# Nanobody substitutions against a DNA primase

The target was DNA primase from Eubacteriales.

Target sequence: MKSCRLCKEDYDEVKRLLSMERVAEFYGYKVQRGRVCLCPFHKDTHPSMKIYPDGKGFYCWSCGAGGDVVKFVGLLFGLGNREACLKLIDDFSLPIKTEGLTYREKRERQDRQNRYRKLRKFQEEAHSILWEYWKLLCNAAQQYSSPHFDEAMQELSIVEYWLECLKECPEEYYADRKAVRKLGEIERRIAGWDDFA

Starting nanobody, numbered sequentially rather than by an antibody scheme: EVQLQESGGGLVQAGGSLRLSCAASGRTDGILSIGWFRQAPGKEREFVAEIISVGGVTYYADSVKGRFTISRDNAKNTVYLQMNSLKPEDTAVYYCAALADGSEDFAYWGQGTQVTVSS

Folding the sequences together gives this model.
Amino acid sequence: MKSCRLCKEDYDEVKRLLSMERVAEFYGYKVQRGRVCLCPFHKDTHPSMKIYPDGKGFYCWSCGAGGDVVKFVGLLFGLGNREACLKLIDDFSLPIKTEGLTYREKRERQDRQNRYRKLRKFQEEAHSILWEYWKLLCNAAQQYSSPHFDEAMQELSIVEYWLECLKECPEEYYADRKAVRKLGEIERRIAGWDDFA
Amino acid sequence: EVQLQESGGGLVQAGGSLRLSCAASGRTDGILSIGWFRQAPGKEREFVAEIISVGGVTYYADSVKGRFTISRDNAKNTVYLQMNSLKPEDTAVYYCAALADGSEDFAYWGQGTQVTVSS
Repeated sequence: MKSCRLCKEDYDEVKRLLSMERVAEFYGYKVQRGRVCLCPFHKDTHPSMKIYPDGKGFYCWSCGAGGDVVKFVGLLFGLGNREACLKLIDDFSLPIKTEGLTYREKRERQDRQNRYRKLRKFQEEAHSILWEYWKLLCNAAQQYSSPHFDEAMQELSIVEYWLECLKECPEEYYADRKAVRKLGEIERRIAGWDDFA
Repeated sequence: EVQLQESGGGLVQAGGSLRLSCAASGRTDGILSIGWFRQAPGKEREFVAEIISVGGVTYYADSVKGRFTISRDNAKNTVYLQMNSLKPEDTAVYYCAALADGSEDFAYWGQGTQVTVSS
């Protein structure tokens, strides 16, 4: 079941309450004399996007982008019409009732979910790297004659600490630039591992 | 050994956007991370953003968080800095820099690209 429903009347009300000029300027696109501005949808060195009065929308003669205020926001932020309309309602605090999450709330929820996915993927990758290195070090530590014995004696406790940190406080590990860079060094060390000196 | 070439700088009005590119060439297999730094006239060079090879983990300076996005093209040894909602205080020469395996500091630097944000 969808969390927010908009009807044609809601879209029409958004378009009535917001001029294309006001929307363009709100999002940082100065409307110049002659009702033109730089087009945000292609690399534009001269104003090529026409801003029409009375809610008529916009059109860029250079790249062909055009539509109403809802389409403009949709193109600007990569949103479908529903989400663009919700964003306009929220950003301009329009007196339009919606059921479910506002655009800001829905975006915040999506951002939290994306952060969790990135964190979990990192945690799996980091664990794989540290675990492989730990196994190599453990094997080397059992054999005084190993060419890696000294490395194992120096690095085992550090690697075990990082494995514990990854398990107990993965967000803090992820935020530690030096620790994350060290994983790159370890990954390369594993790739170059040679049991012969 | 590693050569870095920035591009994409220019003049833009406040509120506008630019996309900077950093193309890496040479012995790139030892790069742990690529970062962007900037230096305004009369100021110290400052950190802007970094992307780390493991996991593609990204970090940002507080002054640009939410407005700038660092990304990497898996195929091209190229790192991008997408700069949105630009402000006059973002005016600076932007440098990309590479952190190599075994180093604690960014050792490889590009020549810089000028970004000018007019009010």

None of these binders was made or assayed, and all structures and binding effects are computed predictions.

## I52M

Grafting I52M onto CDR2 of the starting design improved its predicted grip on the target. The isoleucine had rested against target V180 and R181, whereas the methionine lay against V180 and R177. The pose shifted, and binder E50 lost its salt bridge to target R181. A longer, unbranched side chain may have fitted more easily along the aliphatic stem of an arginine, although the shift makes a purely local explanation uncertain. This variant became the baseline.

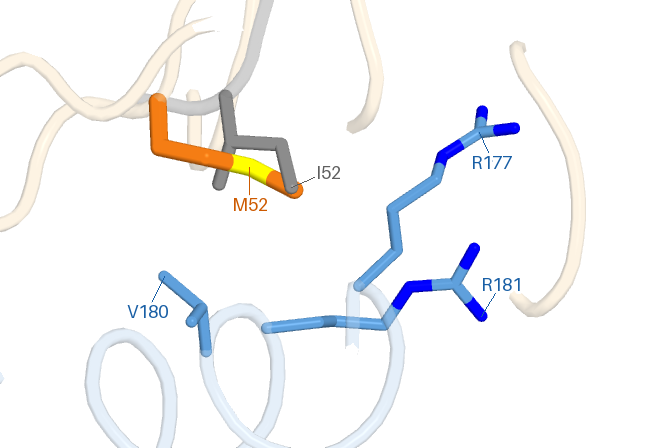
I52M beside target R177, V180 and R181, with the old side chain in gray, the new one in orange and target residues in blue. The close-ups each come from a single predicted structure, whose polar contacts are dashed; only those that persist from model to model count as bonds in the text.

## G55D

When G55D was modeled in CDR2, the complex was strongly destabilized. The glycine backbone had formed a hydrogen bond with target E125. The variant could not be placed reliably, so its contacts are unknown, but a carboxylate near E125 and the hydrophobic target residues F122 and V180 would plausibly suffer both repulsion and poor solvation. The substitution was dropped.

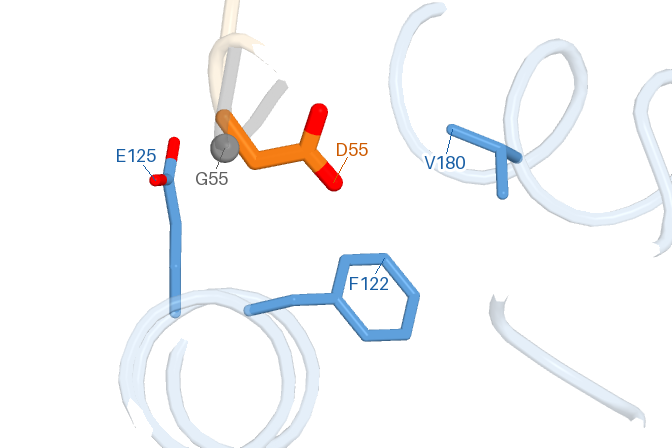
G55D laid onto the baseline pose, with target F122, E125 and V180.

## G30S and L32Y

Adding G30S and L32Y to CDR1 was predicted to weaken binding. Binder residue 30 only grazed target R188, as either glycine or serine. Y32 kept the leucine's packing against target G184 and E185 and added a hydrogen bond to E185. Elsewhere, binder E50 and M52 gained contacts with target R181, while binder D101 drew away from the like charge of target E185 but stopped packing against R188.

These mostly favorable-looking changes do not explain the decline, and neither substitution can be blamed alone. Both were discarded.

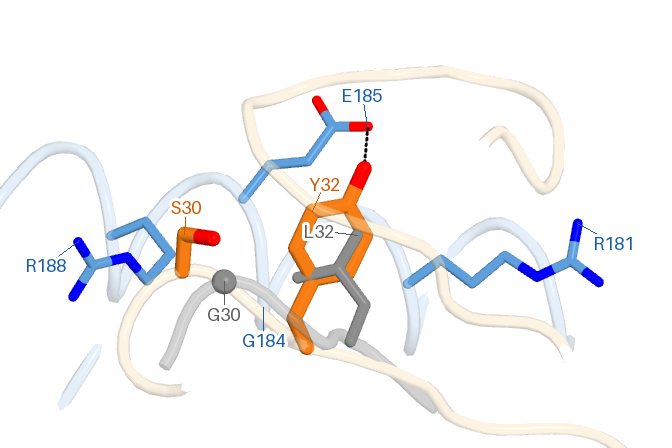
G30S and L32Y with target R181, G184, E185 and R188.

## E104D

Grafting E104D onto the baseline left its predicted grip about the same. This CDR3 residue had hydrogen-bonded to target R181 through its backbone, and the aspartate made only glancing contact there. Meanwhile, binder E50 recovered its salt bridge to R181 and binder M52 packed against the same arginine, so the gains may have offset the loss. The baseline kept E104.

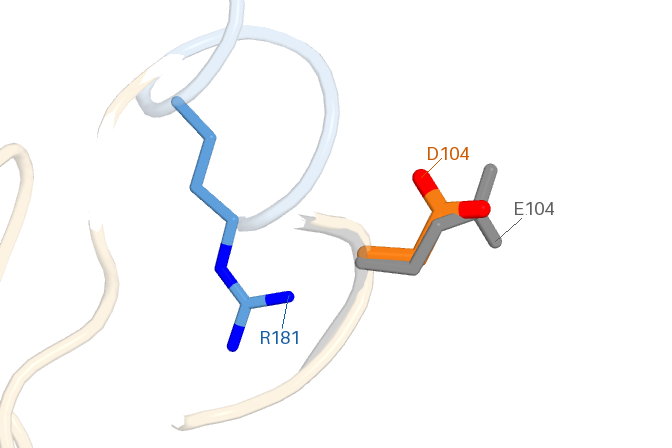
E104D beside target R181.

## Y59S

When Y59S was modeled, the complex was destabilized. In CDR2, Y59 had hydrogen-bonded to the backbone of target Y174 and leaned against target A175 and R177. The serine made no persistent contact. Although it also carries a hydroxyl, it was probably too short to reach the target backbone, and it had no ring to replace the lost packing. Y59 was retained.

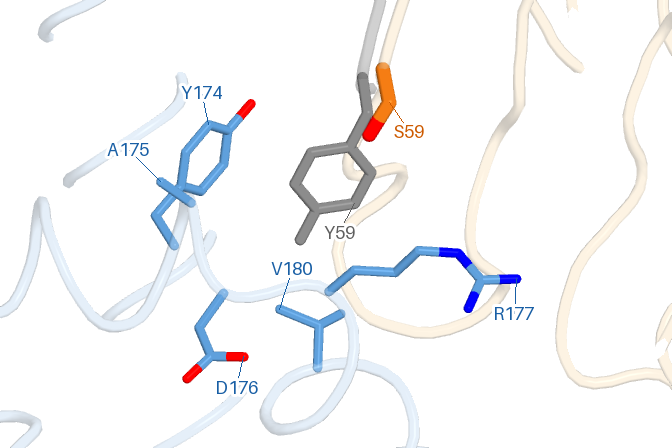
Y59S with target Y174, A175, D176, R177 and V180.

## L32N

Adding L32N to CDR1 was predicted to tighten binding. The leucine had sat against target G184 and E185, while the asparagine packed against target R181 and hydrogen-bonded to its backbone. Binder E50 and M52 also engaged R181, and binder S53 gained a hydrogen bond to target R188. In exchange, the backbone of binder D29 released R188, and binder M52 and V54 lost their packing against target R177 and E125, respectively.

A compact amide seems to have suited this charged stretch of helix better than a hydrocarbon, though the surrounding rearrangement may have contributed. The baseline now carried I52M and L32N.

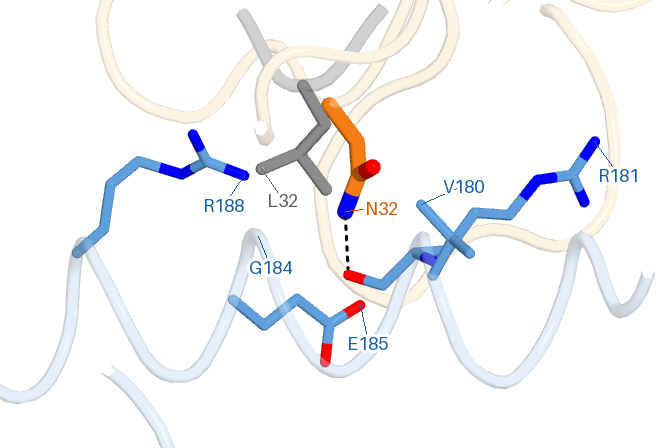
L32N with target V180, R181, G184, E185 and R188.

## I31H

Grafting I31H onto the baseline loosened its predicted grip. The CDR1 isoleucine had scarcely met target R188, whereas the histidine's backbone formed a hydrogen bond with it. Binder M52 also regained target R177, and binder E104 formed a salt bridge with target K178. These gains do not account for the poorer result. The isoleucine may have mattered for the shape of its own loop, and it stayed in the baseline.

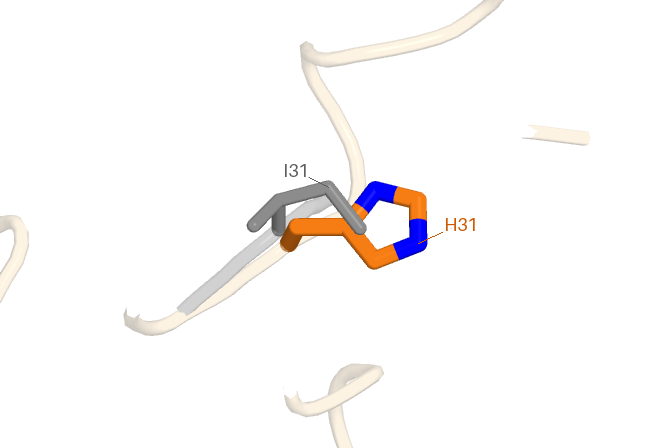
I31H, with the earlier binder laid onto the new pose and no target residue near enough to draw.

## Y59T and F106L

When Y59T and F106L were modeled together, the complex was severely destabilized. No dependable binding pose emerged. In the baseline, Y59 had held the backbone of target Y174 and packed against A175 and R177, while F106 in CDR3 had only brushed target R181. The earlier Y59S result makes the lost tyrosine a likely contributor, but the two effects could not be separated. Neither substitution was kept.

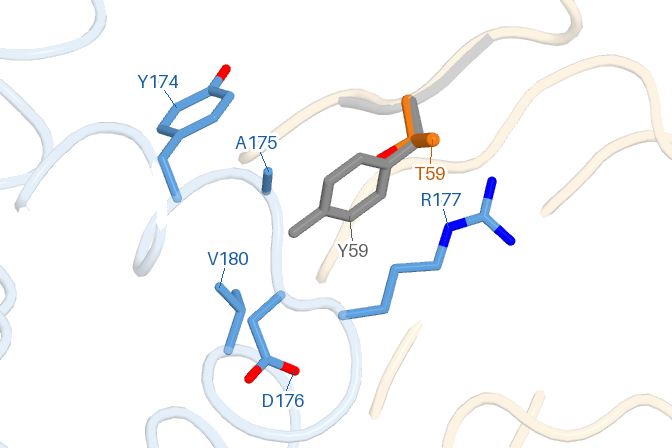
Y59T laid onto the baseline pose, with target Y174, A175, D176, R177 and V180.

## G55L and F106Y

Adding G55L and F106Y was expected to make binding tighter. By this stage G55 made little contact with target E125, and the leucine reached across target F122, E125, A126 and I129. Binder Y106 remained peripheral, skimming target R177 as well as R181, and binder M52 resumed packing against R177.

Covering a largely hydrophobic helix face with leucine is the most apparent explanation, and it would fit the poor showing of aspartate at this position. However, neither substitution was modeled alone, so the credit belongs to the pair. Both joined I52M and L32N in the baseline.

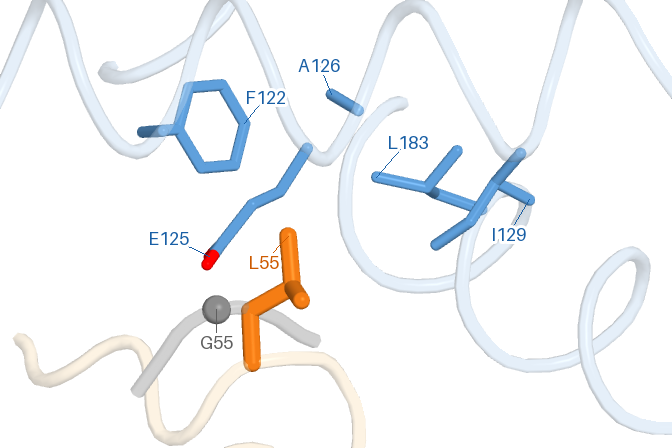
G55L with target F122, E125, A126, I129 and L183.

## M52I

Grafting the reversion M52I onto the baseline loosened its predicted grip. The methionine had spanned target R177 and R181, while the isoleucine returned to V180 and R181. Binder L55 also lost touch with target A126 and I129. This agreed with the original I52M comparison and suggested that residue 52 influenced how the rest of CDR2 was seated. M52 remained.

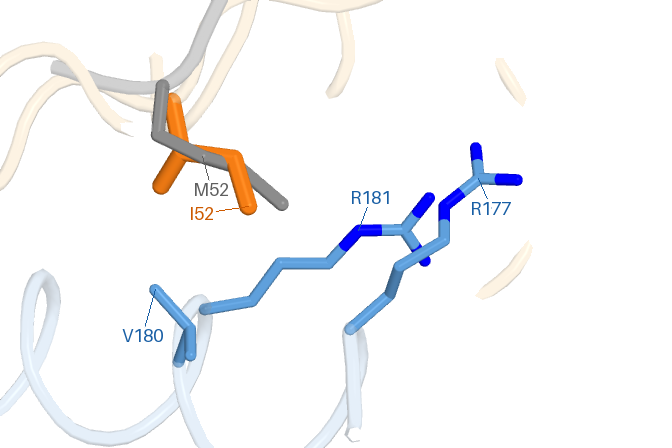
M52I beside target R177, V180 and R181.

## E50T

When E50T was modeled, the complex was greatly destabilized. The CDR2 glutamate had formed salt bridges with target R177 and R181, which lie about one helical turn apart. The short, neutral threonine hardly reached R177. It probably left both arginines at the interface without their countercharge, and the baseline kept E50.

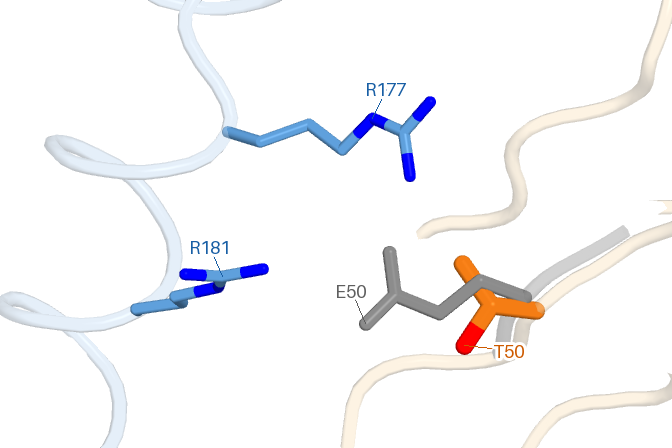
E50T beside target R177 and R181.

## G102K

Adding G102K to CDR3 was predicted to make essentially no difference to binding. Glycine and lysine both hydrogen-bonded to target E185 through the binder backbone. The lysine formed no salt bridge despite the nearby acid, which suggests that its side chain stayed in solvent. It was not carried forward.

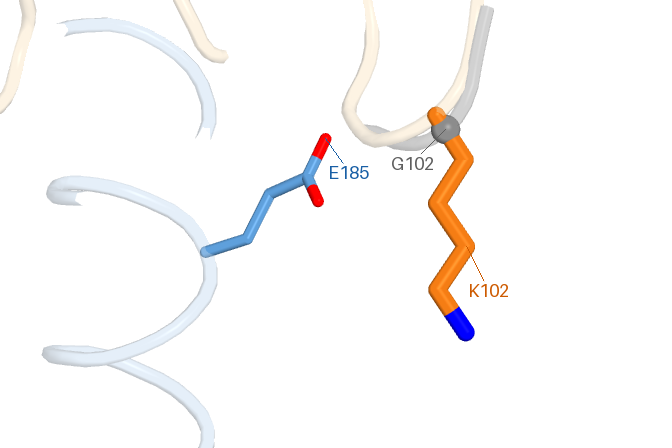
G102K beside target E185.

## M52I and V54T

Grafting M52I and V54T onto the baseline weakened its predicted hold on the target. Binder residue 52 again exchanged target R177 for V180. Binder V54 had nestled against target V180, L183 and G184, and the threonine gave up that packing for a hydrogen bond to target E187. Binder L55 gained target L183 but lost A126.

Because M52I was already unfavorable alone, the effect of V54T remained unclear, beyond its failure to rescue the reversion. The baseline was unchanged.

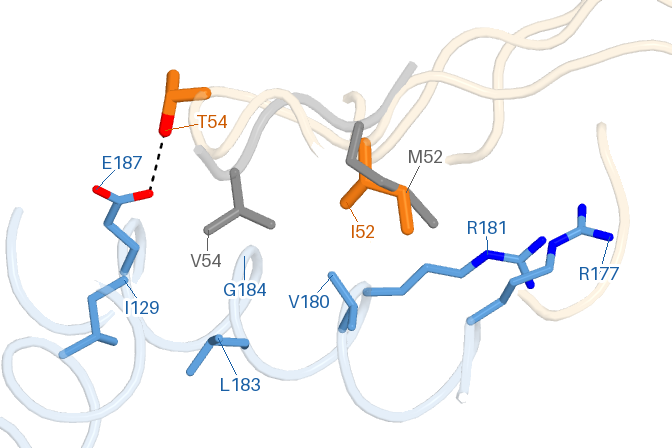
M52I and V54T with target I129, R177, V180, R181, L183, G184 and E187.

## I31S

When I31S was modeled, the complex was sharply destabilized. Both isoleucine and serine made only marginal contact with target R188, so direct contacts offered no explanation. The losses appeared elsewhere: binder N32 stopped packing against target R181, and binder L55 came away from target A126 and I129. Together with I31H, this suggested that the isoleucine supported the binding loops from within the nanobody, a role that polar replacements filled poorly. I31 was kept.

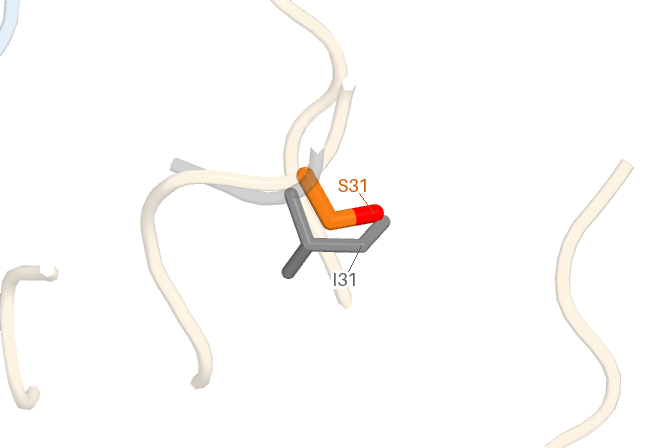
I31S, with no target residue close enough to be shown.

## L55Y

Adding L55Y was predicted to make binding much weaker. The tyrosine still touched target F122 and E125, and it both packed against and hydrogen-bonded to target K121. However, it lost the leucine's contacts with target A126 and I129. The long, rigid ring apparently could not settle on that nonpolar patch, and a bond to a flexible lysine was probably poor compensation. L55 stayed.

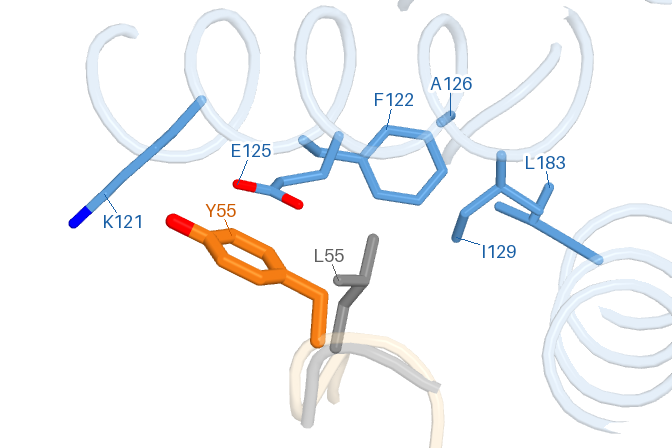
L55Y with target K121, F122, E125, A126, I129 and L183.

## N32R and S53W

Grafting N32R and S53W onto the baseline greatly loosened its predicted grip. Binder N32 had bonded to the backbone of target R181, and binder S53 to target R188. The variant adopted a different pose, in which R32 lay against target I129 and formed a salt bridge with target E187, while W53 found no lasting contact. One or both bulky side chains may have been too large for the original arrangement. The pair was discarded.

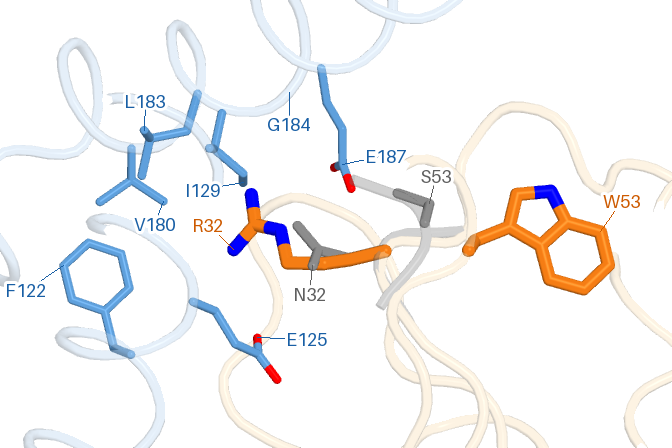
N32R and S53W, with the earlier binder laid onto the new pose, near target F122, E125, I129, V180, L183, G184 and E187.

## G102R

When G102R was modeled, the complex was essentially unaffected. Like lysine, arginine preserved the backbone hydrogen bond to target E185 and added no salt bridge. The contact at this position thus appeared indifferent to the side chains tried, and the baseline kept G102.

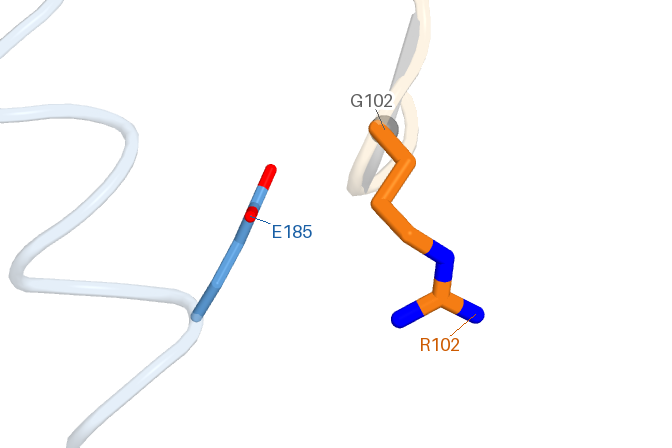
G102R beside target E185.

## Y106T

Adding Y106T to CDR3 was expected to weaken binding. The tyrosine had lightly touched target R177 and R181, and the threonine held no consistent contact. Binder N32 and D101 gained contacts with target R188, but binder L55 lost target A126 and I129. The aromatic ring may therefore have helped position the binding loops more than it gripped the target. Y106 was retained.

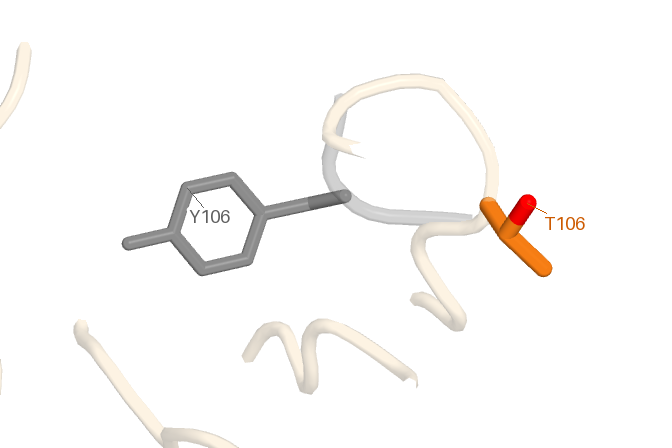
Y106T, with the earlier binder laid onto the new pose and no target residue within drawing range.

## The design with I52M, L32N, G55L and F106Y

The best design overall carried these four substitutions. It was predicted to bind far better than the starting nanobody, although confidence in its modeled interface was only moderate.

Final sequence: EVQLQESGGGLVQAGGSLRLSCAASGRTDGINSIGWFRQAPGKEREFVAEIMSVLGVTYYADSVKGRFTISRDNAKNTVYLQMNSLKPEDTAVYYCAALADGSEDYAYWGQGTQVTVSS

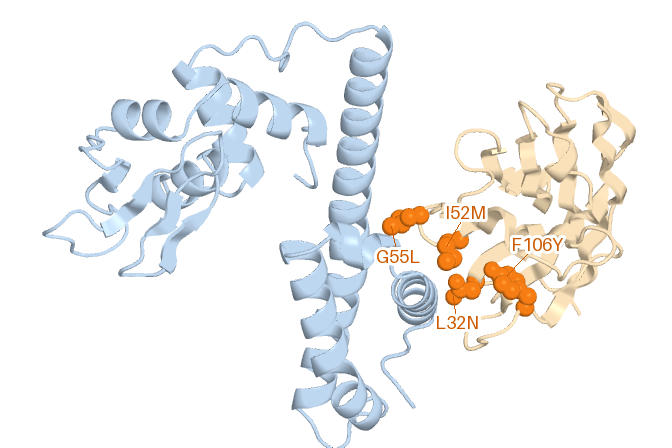
The whole final complex, with the target in pale blue, the binder in pale orange and the side chains that differ from the start as orange spheres.

## What this target wants from a binder

The predictions favored an interface carried largely by CDR2 and centered on target R177 and R181. On the binder, this meant glutamate at 50 to pair with both arginines, flexible methionine at 52 to lie along them, and tyrosine at 59 to reach the backbone of target Y174. A compact amide at binder position 32 suited the backbone of target R181.

Leucine at binder position 55 appeared to suit the patch formed by target F122, A126 and I129, and several poorer variants lost part of that contact. Binder F47, S53, V54, V57, L99 and D101 completed the interface, but none was varied alone. The models also favored isoleucine at binder position 31 and an aromatic residue at 106, despite their slight contact with the target.

The predictions argued against aspartate or tyrosine at binder position 55, short side chains at 59, threonine at 50, isoleucine at 52, polar residues at 31, and enlarging 32 and 53 together. Positive charge at 102 and a shorter acid at 104 brought no predicted benefit. A new hydrogen bond was an unreliable guide, especially when it came at the cost of existing packing.